Engineer: The target is the bacterial RNA-binding protein Hfq: MSKGSQNNVQDVFLNIIRRDKVPVTIFLVNGVKLQGTVIAFDNFAVMLKNHVVQMIYKHAISTVMPSRTVQLYSAPDEEEGVPST

The starting antibody Fv, numbered sequentially along each chain, is: VH: EVQLVQSGAEVKKPGASVKVSCKASGYTSTVYNMHWVRQAPGQGLEWIGGIIGDDGTTIYRRKFQGRVTMTADTSTSTVYMELSSLRSEDTAVYYCARLRRGAFPYWGQGTLVTVSS VL: DVQVTQSPSSLSASVGDRVTITCRSSQSFLFSNYDDDFSWYLHKPGKAPQLLIYEASNRASGVPDRFSGSGSGTDFTLTISSLQPEDFATYYCMQAGDESDTFGQGTKVEIK

Modelled complex:
């Protein structure tokens, strides 16, 4: 069974930005910000890639800000950002 | 609906370059996460690369690094793939496709590029 | 580079048969809680490929129930539970990765 369809909001969010290769800014709790793409994560850490690959412990993260809107809980062949009329 | 419309077929000589366009329309008319896949005669699908960021950030299959350039024009919702130093083995149908959730739900109609002497 | 080995390369079957196609990746991307980055496509001559399955096991919109996907890690399977005449096509799996996306070599399904 796929793990990709039944997890909490954090895991769904991180997996979508990973799979869609969405550039992100990660704000650390100490005020540092890091930019790159998420290539992997587990319960404890996020792997961020830019010119290097960095492991960031989740407890050090305050915000993960994607460069574009991320739709949670939608199929890939559903149009994103489609206005309802 | 989402539509990806590609430029027409091209015939090129070895050593030349080709530039294929892909125009997005509909409510997903953005230029990021647009990728290129080709199919040579009698062969399977082969991923070439894609544009992953709104700043033009790209990823390319290593085999094409140095020969391929992917660019975007956000004002026309059009992406381009240019392949240089063409060889006969580059003869293929070239598709643009939008990556979403690790898959390609939307494809262009394909562009035949023929490289012959 | 990641290699994705798809088998069989071709098969012949009758309408109503159960058809199974497998893909094996040379490399697992199981560094995340959600690492099932496999998708399956149907490709007919003269047409663009069509997405059937995403995230290893989820059917895309409008895909009939007879298509199912399964697997995790490096081994993935597409099953057509009861082959129909319109299922004559070439099928491809794809593994999405952080630096590349890799298709299997394809499986041509011919209907007897």
């Amino acid at each position: 069974m796929s793990k990709g369809s039944q997890n909490n909001v954090q895991d769904v969010f991180l997996n979508i930005i990973r799979r869609d290769k969405v550039p992100v800014t990660i704000f650390l709790v100490n005020g540092v910000k890091l930019q790159g793409t998420v290539i992997a994560f587990d319960n404890f850490a996020v792997m961020l890639k830019n010119h290097v690959v960095q492991m960031i412990y989740k407890h050090a993260i305050s915000t993960v800000m994607p460069s574009r809107t991320v739709q949670l809980y939608s199929a890939p062949d559903e149009e994103e950002g489609v206005p309802s009329t | 609906e989402v539509q990806l419309v590609q430029s027409g077929a091209e015939v090129k000589k070895p050593g030349a370059s080709v530039k294929v366009s892909c125009k997005a329309s509909g409510y997903t008319s953005t230029v990021y996460n647009m990728h290129w896949v080709r199919q040579a005669p009698g062969q399977g699908l082969e991923w070439i690369g894609g544009i992953i960021g709104d700043d033009g950030t790209t990823i390319y299959r290593r085999k094409f690094q140095g020969r391929v350039t992917m660019t975007a024009d956000t004002s026309t919702s059009t992406v381009y793939m240019e392949l240089s130093s063409l060889r006969s083995e580059d003869t293929a149908v070239y598709y643009c496709a939008r990556l979403r959730r690790g898959a390609f739900p939307y494809w262009g109609q394909g562009t035949l590029v023929t490289v012959s002497s | 580079d990641v290699q994705v080995t798809q088998s069989p390369s071709s098969l012949s079957a009758s309408v109503g048969d159960r058809v199974t196609i497998t893909c094996r990746s040379s490399q697992s991307f199981l560094f995340s809680n959600y690492d099932d980055d496999f998708s399956w496509y149907l490709h007919k001559p003269g047409k663009a490929p069509q997405l059937l399955i995403y995230e290893a096991s989820n059917r895309a919109s409008g895909v009939p129930d007879r298509f199912s996907g399964s697997g995790s890690g490096t081994d993935f399977t597409l099953t057509i539970s009861s082959l129909q005449p319109e299922d004559f096509a070439t099928y491809y799996c794809m593994q999405a990765g952080d630096e590349s996306d890799t298709f299997g070599q394809g499986t041509k399904v011919e209907i007897k």

Analyst: All structures and binding effects here are computed predictions, not measurements.

Engineer: What happens with VH D54E, VL D37Y and VL A60V?

Analyst: VL D37 forms a salt bridge with Hfq R18, VL A60 grazes Hfq D77, and VH D54 has no consistent partner. The modelled interface deteriorates, and the antibody cannot be placed reliably. Losing the charge pair is a plausible cause, though the substitutions are not separated. The starting design remains the parent sequence.

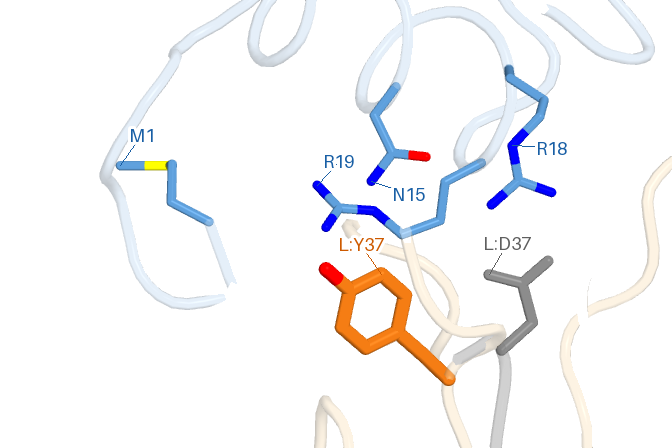
VL D37Y is shown near Hfq N15, R18 and R19, with the old side chain gray, the new one orange and target residues blue. The close-ups each come from a single predicted structure, whose polar contacts are dashed; the text follows the consensus of the predictions, so the two can differ.

Engineer: How about VH Y32D, VL D36I and VL G97A?

Analyst: VH Y32 rests against Hfq R68, VL D36 brushes Hfq K3 and R19, and the VL G97 backbone hydrogen-bonds to Hfq K21. The combination is predicted to be neutral, so it is not kept. VH D32 adds a salt bridge to Hfq R68, VL I36 makes a backbone bond to Hfq R19, and VL A97 preserves the existing bond. A lost backbone bond between VL N33 and Hfq F41 may help offset the gains.

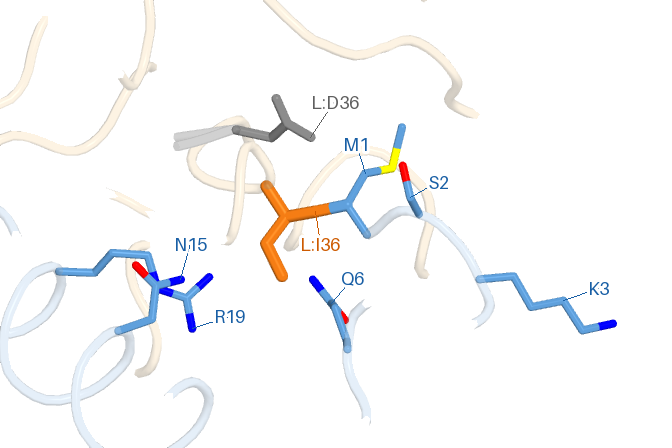
VL D36I is shown with Hfq residues including K3, N15 and R19.

Engineer: And VL S32Q, N33V and Y34H, all in CDR-L1?

Analyst: All three original residues touch Hfq F41, and the first two bond to its backbone. VL N33 also hydrogen-bonds to Hfq D11 and N43, while VL Y34 lies against Hfq K3, G4, D11 and N15. The modelled interface fares about the same. Those contacts disappear, leaving VL H34 just brushing Hfq R18, which suggests this loop tip contributes less than its many contacts imply.

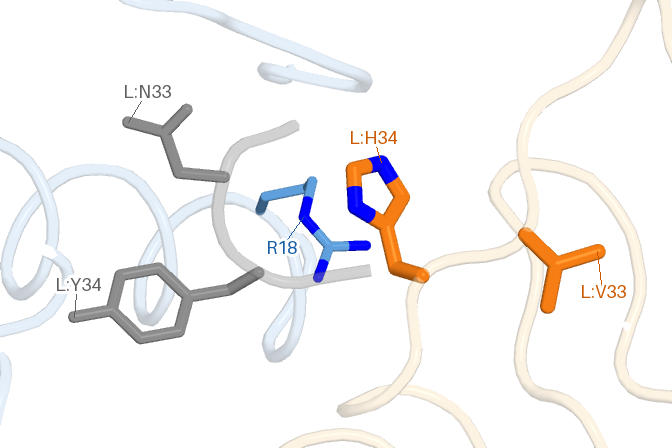
VL Y34H and N33V appear near Hfq R18, with the old binder laid onto the new pose.

Engineer: What do VH I52G, VH L99G and VL N33I do?

Analyst: VH I52 in CDR-H2 and VH L99 in CDR-H3 both press against Hfq K21, and VL N33 bonds to Hfq D11, F41 and N43. This design is predicted to be strongly deleterious, with no dependable pose. Glycine removes the nonpolar side chains that can cradle lysine's long carbon stem and makes loops more flexible. Either effect could explain the loss.

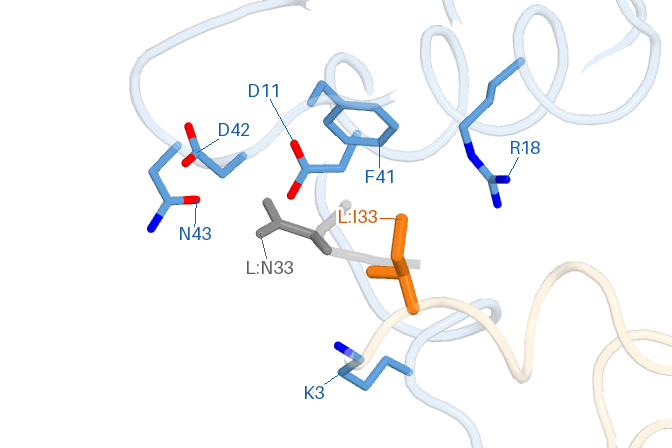
VL N33I appears near Hfq D11, F41, D42 and N43, with the variant laid onto the earlier design's pose.

Engineer: What about pairing VL N33V with VL D37R?

Analyst: These replace the asparagine beside Hfq F41 and the aspartate paired with Hfq R18. The modelled interface deteriorates, and the binding geometry is uncertain. Since VL N33V is tolerated in an earlier design, suspicion falls on VL D37R, which would set one positive charge against another.

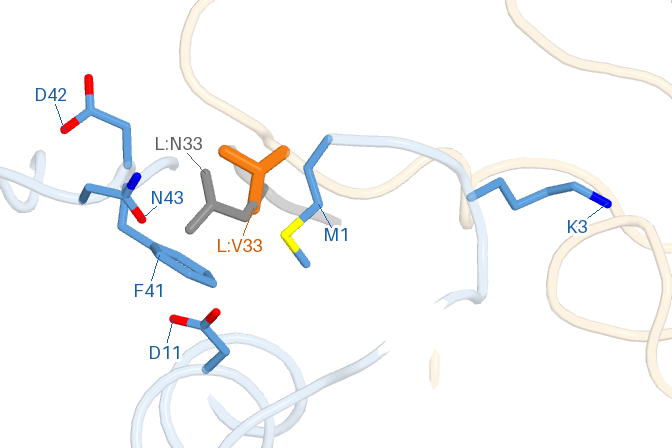
VL N33V is shown with Hfq D11, F41, D42 and N43.

Engineer: How do VH G102T, VL Y34A and VL D101N fare?

Analyst: VH G102 lightly contacts Hfq R19 and D20, VL Y34 lies against Hfq F41 and the N-terminal region, and VL D101 skims Hfq K21. Together the substitutions are predicted to be deleterious. No reliable pose emerges, so contacts cannot explain why. Other designs tolerate losing that tyrosine, so crowding by threonine in CDR-H3 or removal of a negative charge near Hfq K21 may matter more.

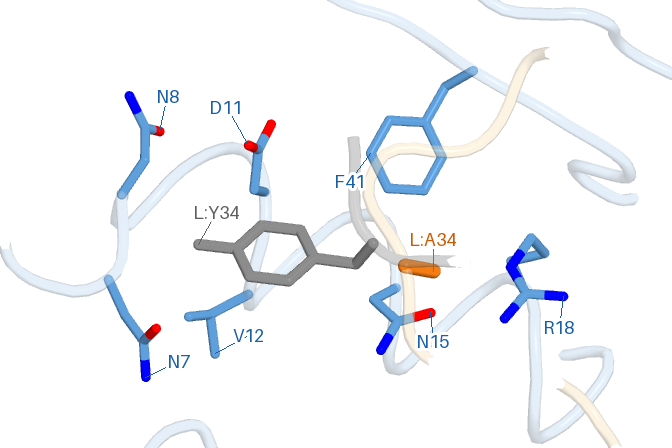
VL Y34A is shown with Hfq D11, N15, R18 and F41.

Engineer: Suppose the design carries VL S32R, Y34V and S57G?

Analyst: VL S32 and Y34 both contact Hfq F41, while VL S57 in CDR-L2 only grazes Hfq S2. The predicted effect is neutral. VL R32 hydrogen-bonds to Hfq N43, VL V34 meets Hfq R18, and VL G57 has no lasting contact. VL F31 now leans on Hfq F41 and D42, so the loop seems able to trade one set of contacts for another.

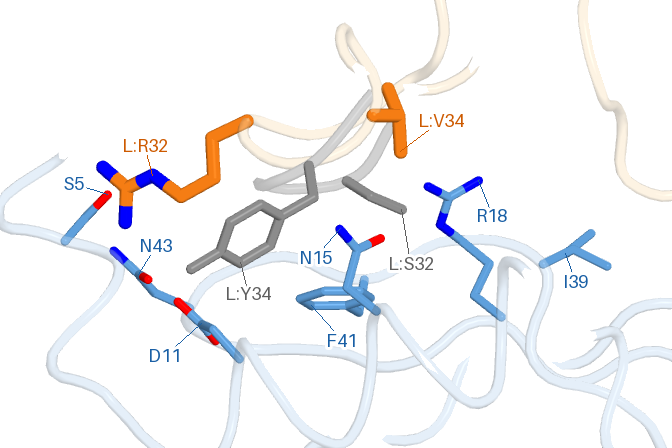
VL Y34V and S32R are shown with Hfq R18, F41 and N43.

Engineer: What follows from VH N33K, VH R101F and VL D36T?

Analyst: VH N33 in CDR-H1 bonds to the Hfq D20 backbone. VH R101 in CDR-H3 bonds to Hfq D20 and S74 and lies along S74 and P76, while VL D36 skims Hfq K3 and R19. Here the modelled interface deteriorates, with no trustworthy placement. Lysine might be too long or be repelled by nearby Hfq K21, and phenylalanine has no side-chain group for hydrogen bonding, but neither effect is isolated.

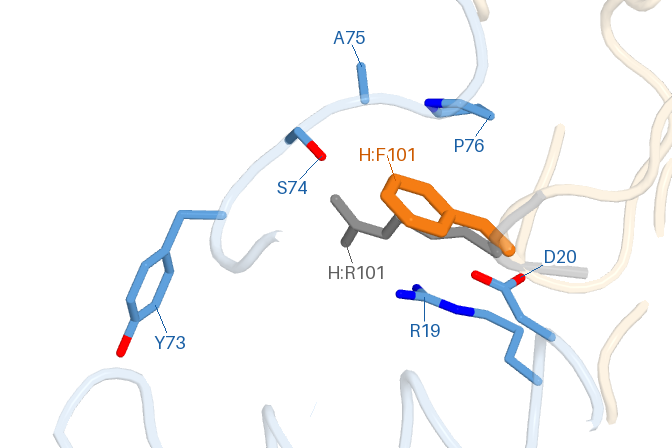
VH R101F is shown with Hfq R19, D20, S74 and P76.

Engineer: And VL S32Q, N33I and Y34H?

Analyst: These again replace the CDR-L1 tip around Hfq F41 and D11. The design is predicted to be neutral. VL Q32 has no stable partner, VL I33 brushes Hfq N15, and VL H34 sits against Hfq R18. Tolerance of VL N33I here points toward the two VH glycines as the source of the earlier large loss.

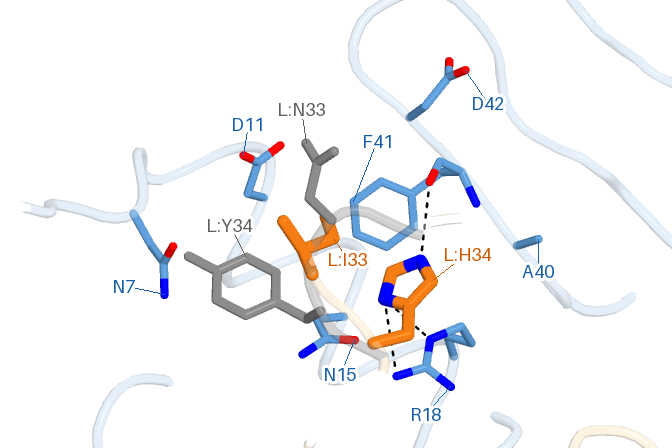
VL Y34H and N33I are shown with Hfq D11, N15, R18 and F41.

Engineer: What does VH L99R do alongside VL N33V?

Analyst: The leucine contacts Hfq K21, and the asparagine bonds to Hfq D11, F41 and N43. Overall, the modelled interface holds level. VH R99 bonds to the Hfq R19 backbone but brings positive charge close to Hfq K21, effects that may cancel. VL V33 stays against Hfq F41.

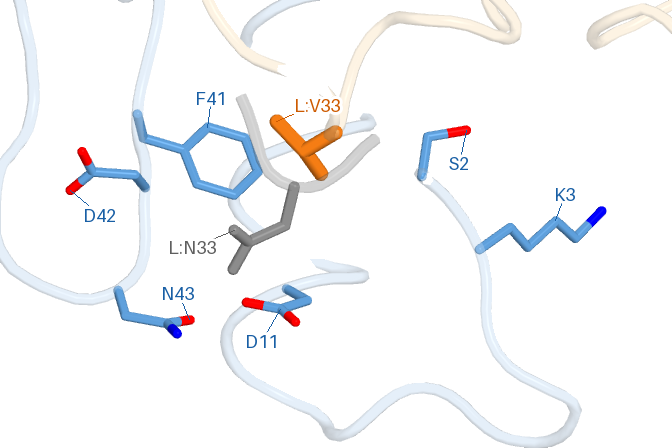
VL N33V appears beside Hfq K3, D11, F41 and N43.

Engineer: How about VH Y106R with VL S61R?

Analyst: Both original residues hydrogen-bond to Hfq D77, and the tyrosine also rests against it. The pair is predicted to be neutral, leaving the starting design as the parent sequence. Each arginine keeps a backbone-mediated bond to Hfq D77, but neither forms a salt bridge. Simply adding positive charge near this acidic stretch appears insufficient.

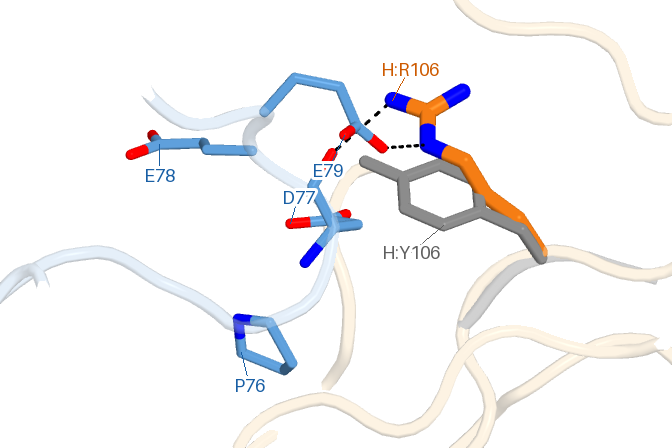
VH Y106R is shown with Hfq P76, D77, E78 and E79.

Engineer: What happens with VH N33A, VH R101Y and VL S32E?

Analyst: VH N33 bonds to the Hfq D20 backbone, VH R101 engages Hfq D20, S74 and P76, and VL S32 pairs with the Hfq F41 backbone. The modelled interface improves, and this design becomes the parent sequence.

VH Y101 nestles against Hfq I16, S74, A75 and P76. Its backbone bonds to Hfq R19 and D20, and its hydroxyl reaches the Hfq Q71 backbone. VH A33 only grazes Hfq R68, and VL E32 has no firm contact. A ring with a polar tip is therefore a likely contributor. Phenylalanine lacks that tip, but its design has different companion substitutions, so the comparison does not isolate the hydroxyl.

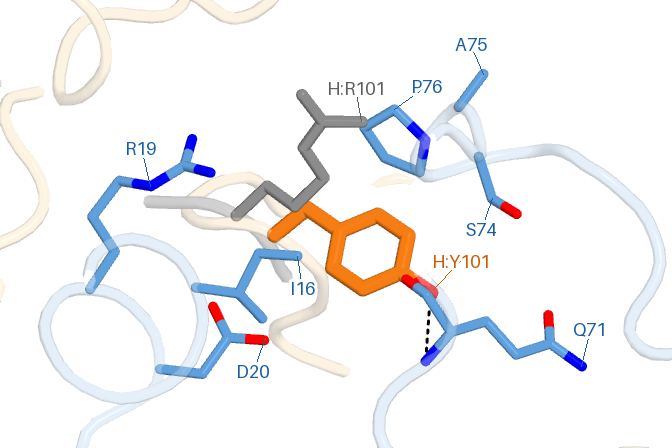
VH R101Y is shown with Hfq I16, R19, D20, Q71, S74, A75 and P76.

Engineer: What do VH A103V and VL D35E do to that parent sequence?

Analyst: VH A103 in CDR-H3 touches Hfq P76, while VL D35 in CDR-L1 has no regular partner. The pair is predicted to be beneficial, and both are carried forward. VH V103 still meets Hfq P76, and VL E35 remains unengaged. Elsewhere, the VH Y32 backbone bonds to Hfq R68 and VL F31 meets Hfq R18, although VH R98 now lies near the like-charged Hfq R68. Valine may fill the space beside the proline ring better, but the contacts do not settle which substitution helps.

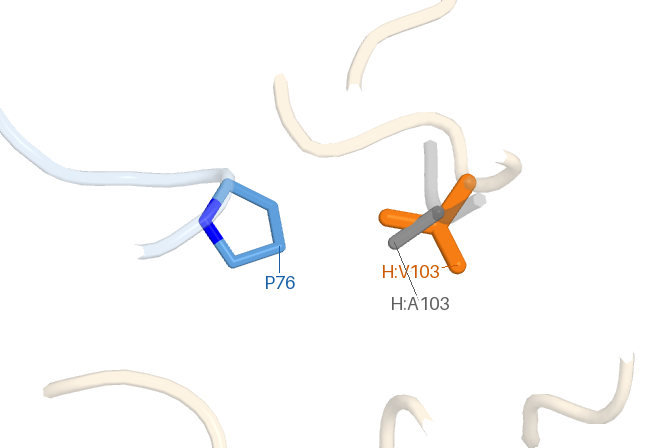
VH A103V is shown with Hfq P76.

Engineer: And VH R100K, VL E32R and VL D98L?

Analyst: VH R100 forms a salt bridge with Hfq E80 and hydrogen-bonds to Hfq Q71 and the backbone of A75, P76 and E78. VL E32 skims Hfq F41 and D42, and VL D98 touches Hfq I39. The modelled interface deteriorates, so the parent sequence stays. VH K100 retains only contact with Hfq P76 and the bond to E78, while VL R32 meets Hfq F41 and VL L98 stays on Hfq I39. Lysine's single amine probably cannot reproduce the network made by arginine's broad guanidinium group.

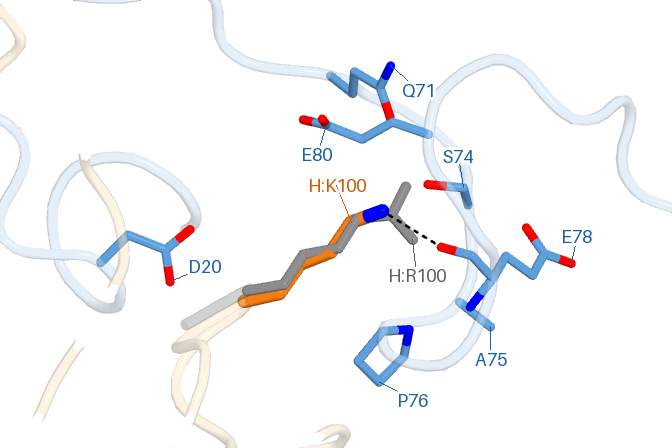
VH R100K is shown with Hfq Q71, A75, P76, E78 and E80.

Engineer: What about VL Y54W and VL E99W?

Analyst: The framework residue VL Y54 lies against Hfq P76, and VL E99 in CDR-L3 forms a salt bridge with Hfq K49. These substitutions are predicted to be deleterious and are not kept. VL W54 covers Hfq A75 and P76, and VL W99 still touches Hfq K49, but without the charge pair. VH Y32 and D54 also lose contacts with Hfq R68. Extra bulk apparently does not make up for these losses.

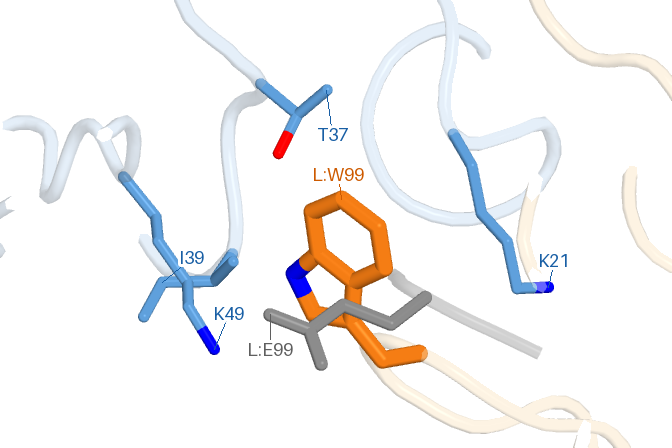
VL E99W is shown with Hfq K21, T37, I39 and K49.

Engineer: Which design is best overall?

Analyst: It carries VH N33A, R101Y and A103V with VL S32E and D35E. Its predicted binding is far better than that of the starting design, with moderate confidence in the modelled interface. Its sequence is: VH: EVQLVQSGAEVKKPGASVKVSCKASGYTSTVYAMHWVRQAPGQGLEWIGGIIGDDGTTIYRRKFQGRVTMTADTSTSTVYMELSSLRSEDTAVYYCARLRYGVFPYWGQGTLVTVSS VL: DVQVTQSPSSLSASVGDRVTITCRSSQSFLFENYEDDFSWYLHKPGKAPQLLIYEASNRASGVPDRFSGSGSGTDFTLTISSLQPEDFATYYCMQAGDESDTFGQGTKVEIK

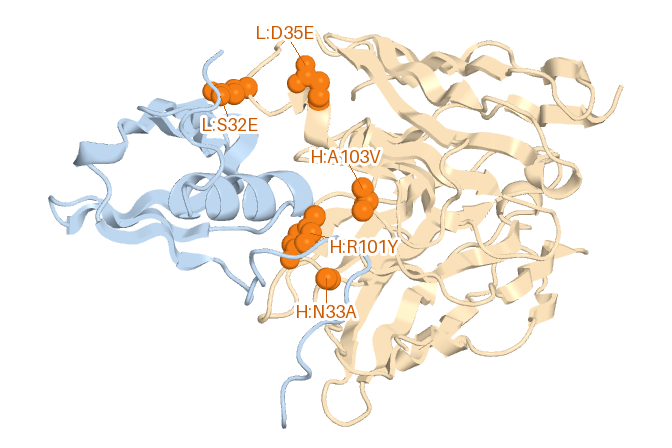
The whole final complex shows Hfq in pale blue and the antibody in pale orange, with side chains that differ from the start as orange spheres.

Engineer: What does Hfq want from a binder?

Analyst: The predictions favor an interface centered on CDR-H3, linking Hfq R19 and D20 to the stretch from Q71 to E80. They point to arginine at VH 100 for its hydrogen bonds and salt bridge, tyrosine at VH 101 for packing with a polar tip, and valine at VH 103 against Hfq P76. Around Hfq K21, they favor keeping substantial side chains at VH 52 and 99. Acidic residues at VL 37, 55 and 99 complement Hfq R18, R19 and K49, respectively, while VL 32 to 34 tolerate varied chemistry.

The predictions argue against glycines at VH 52 and 99 together, lysine at VH 100, and replacing the acids at VL 37 or 99 with bulky residues. Because every design combines substitutions, each single-position preference remains an inference.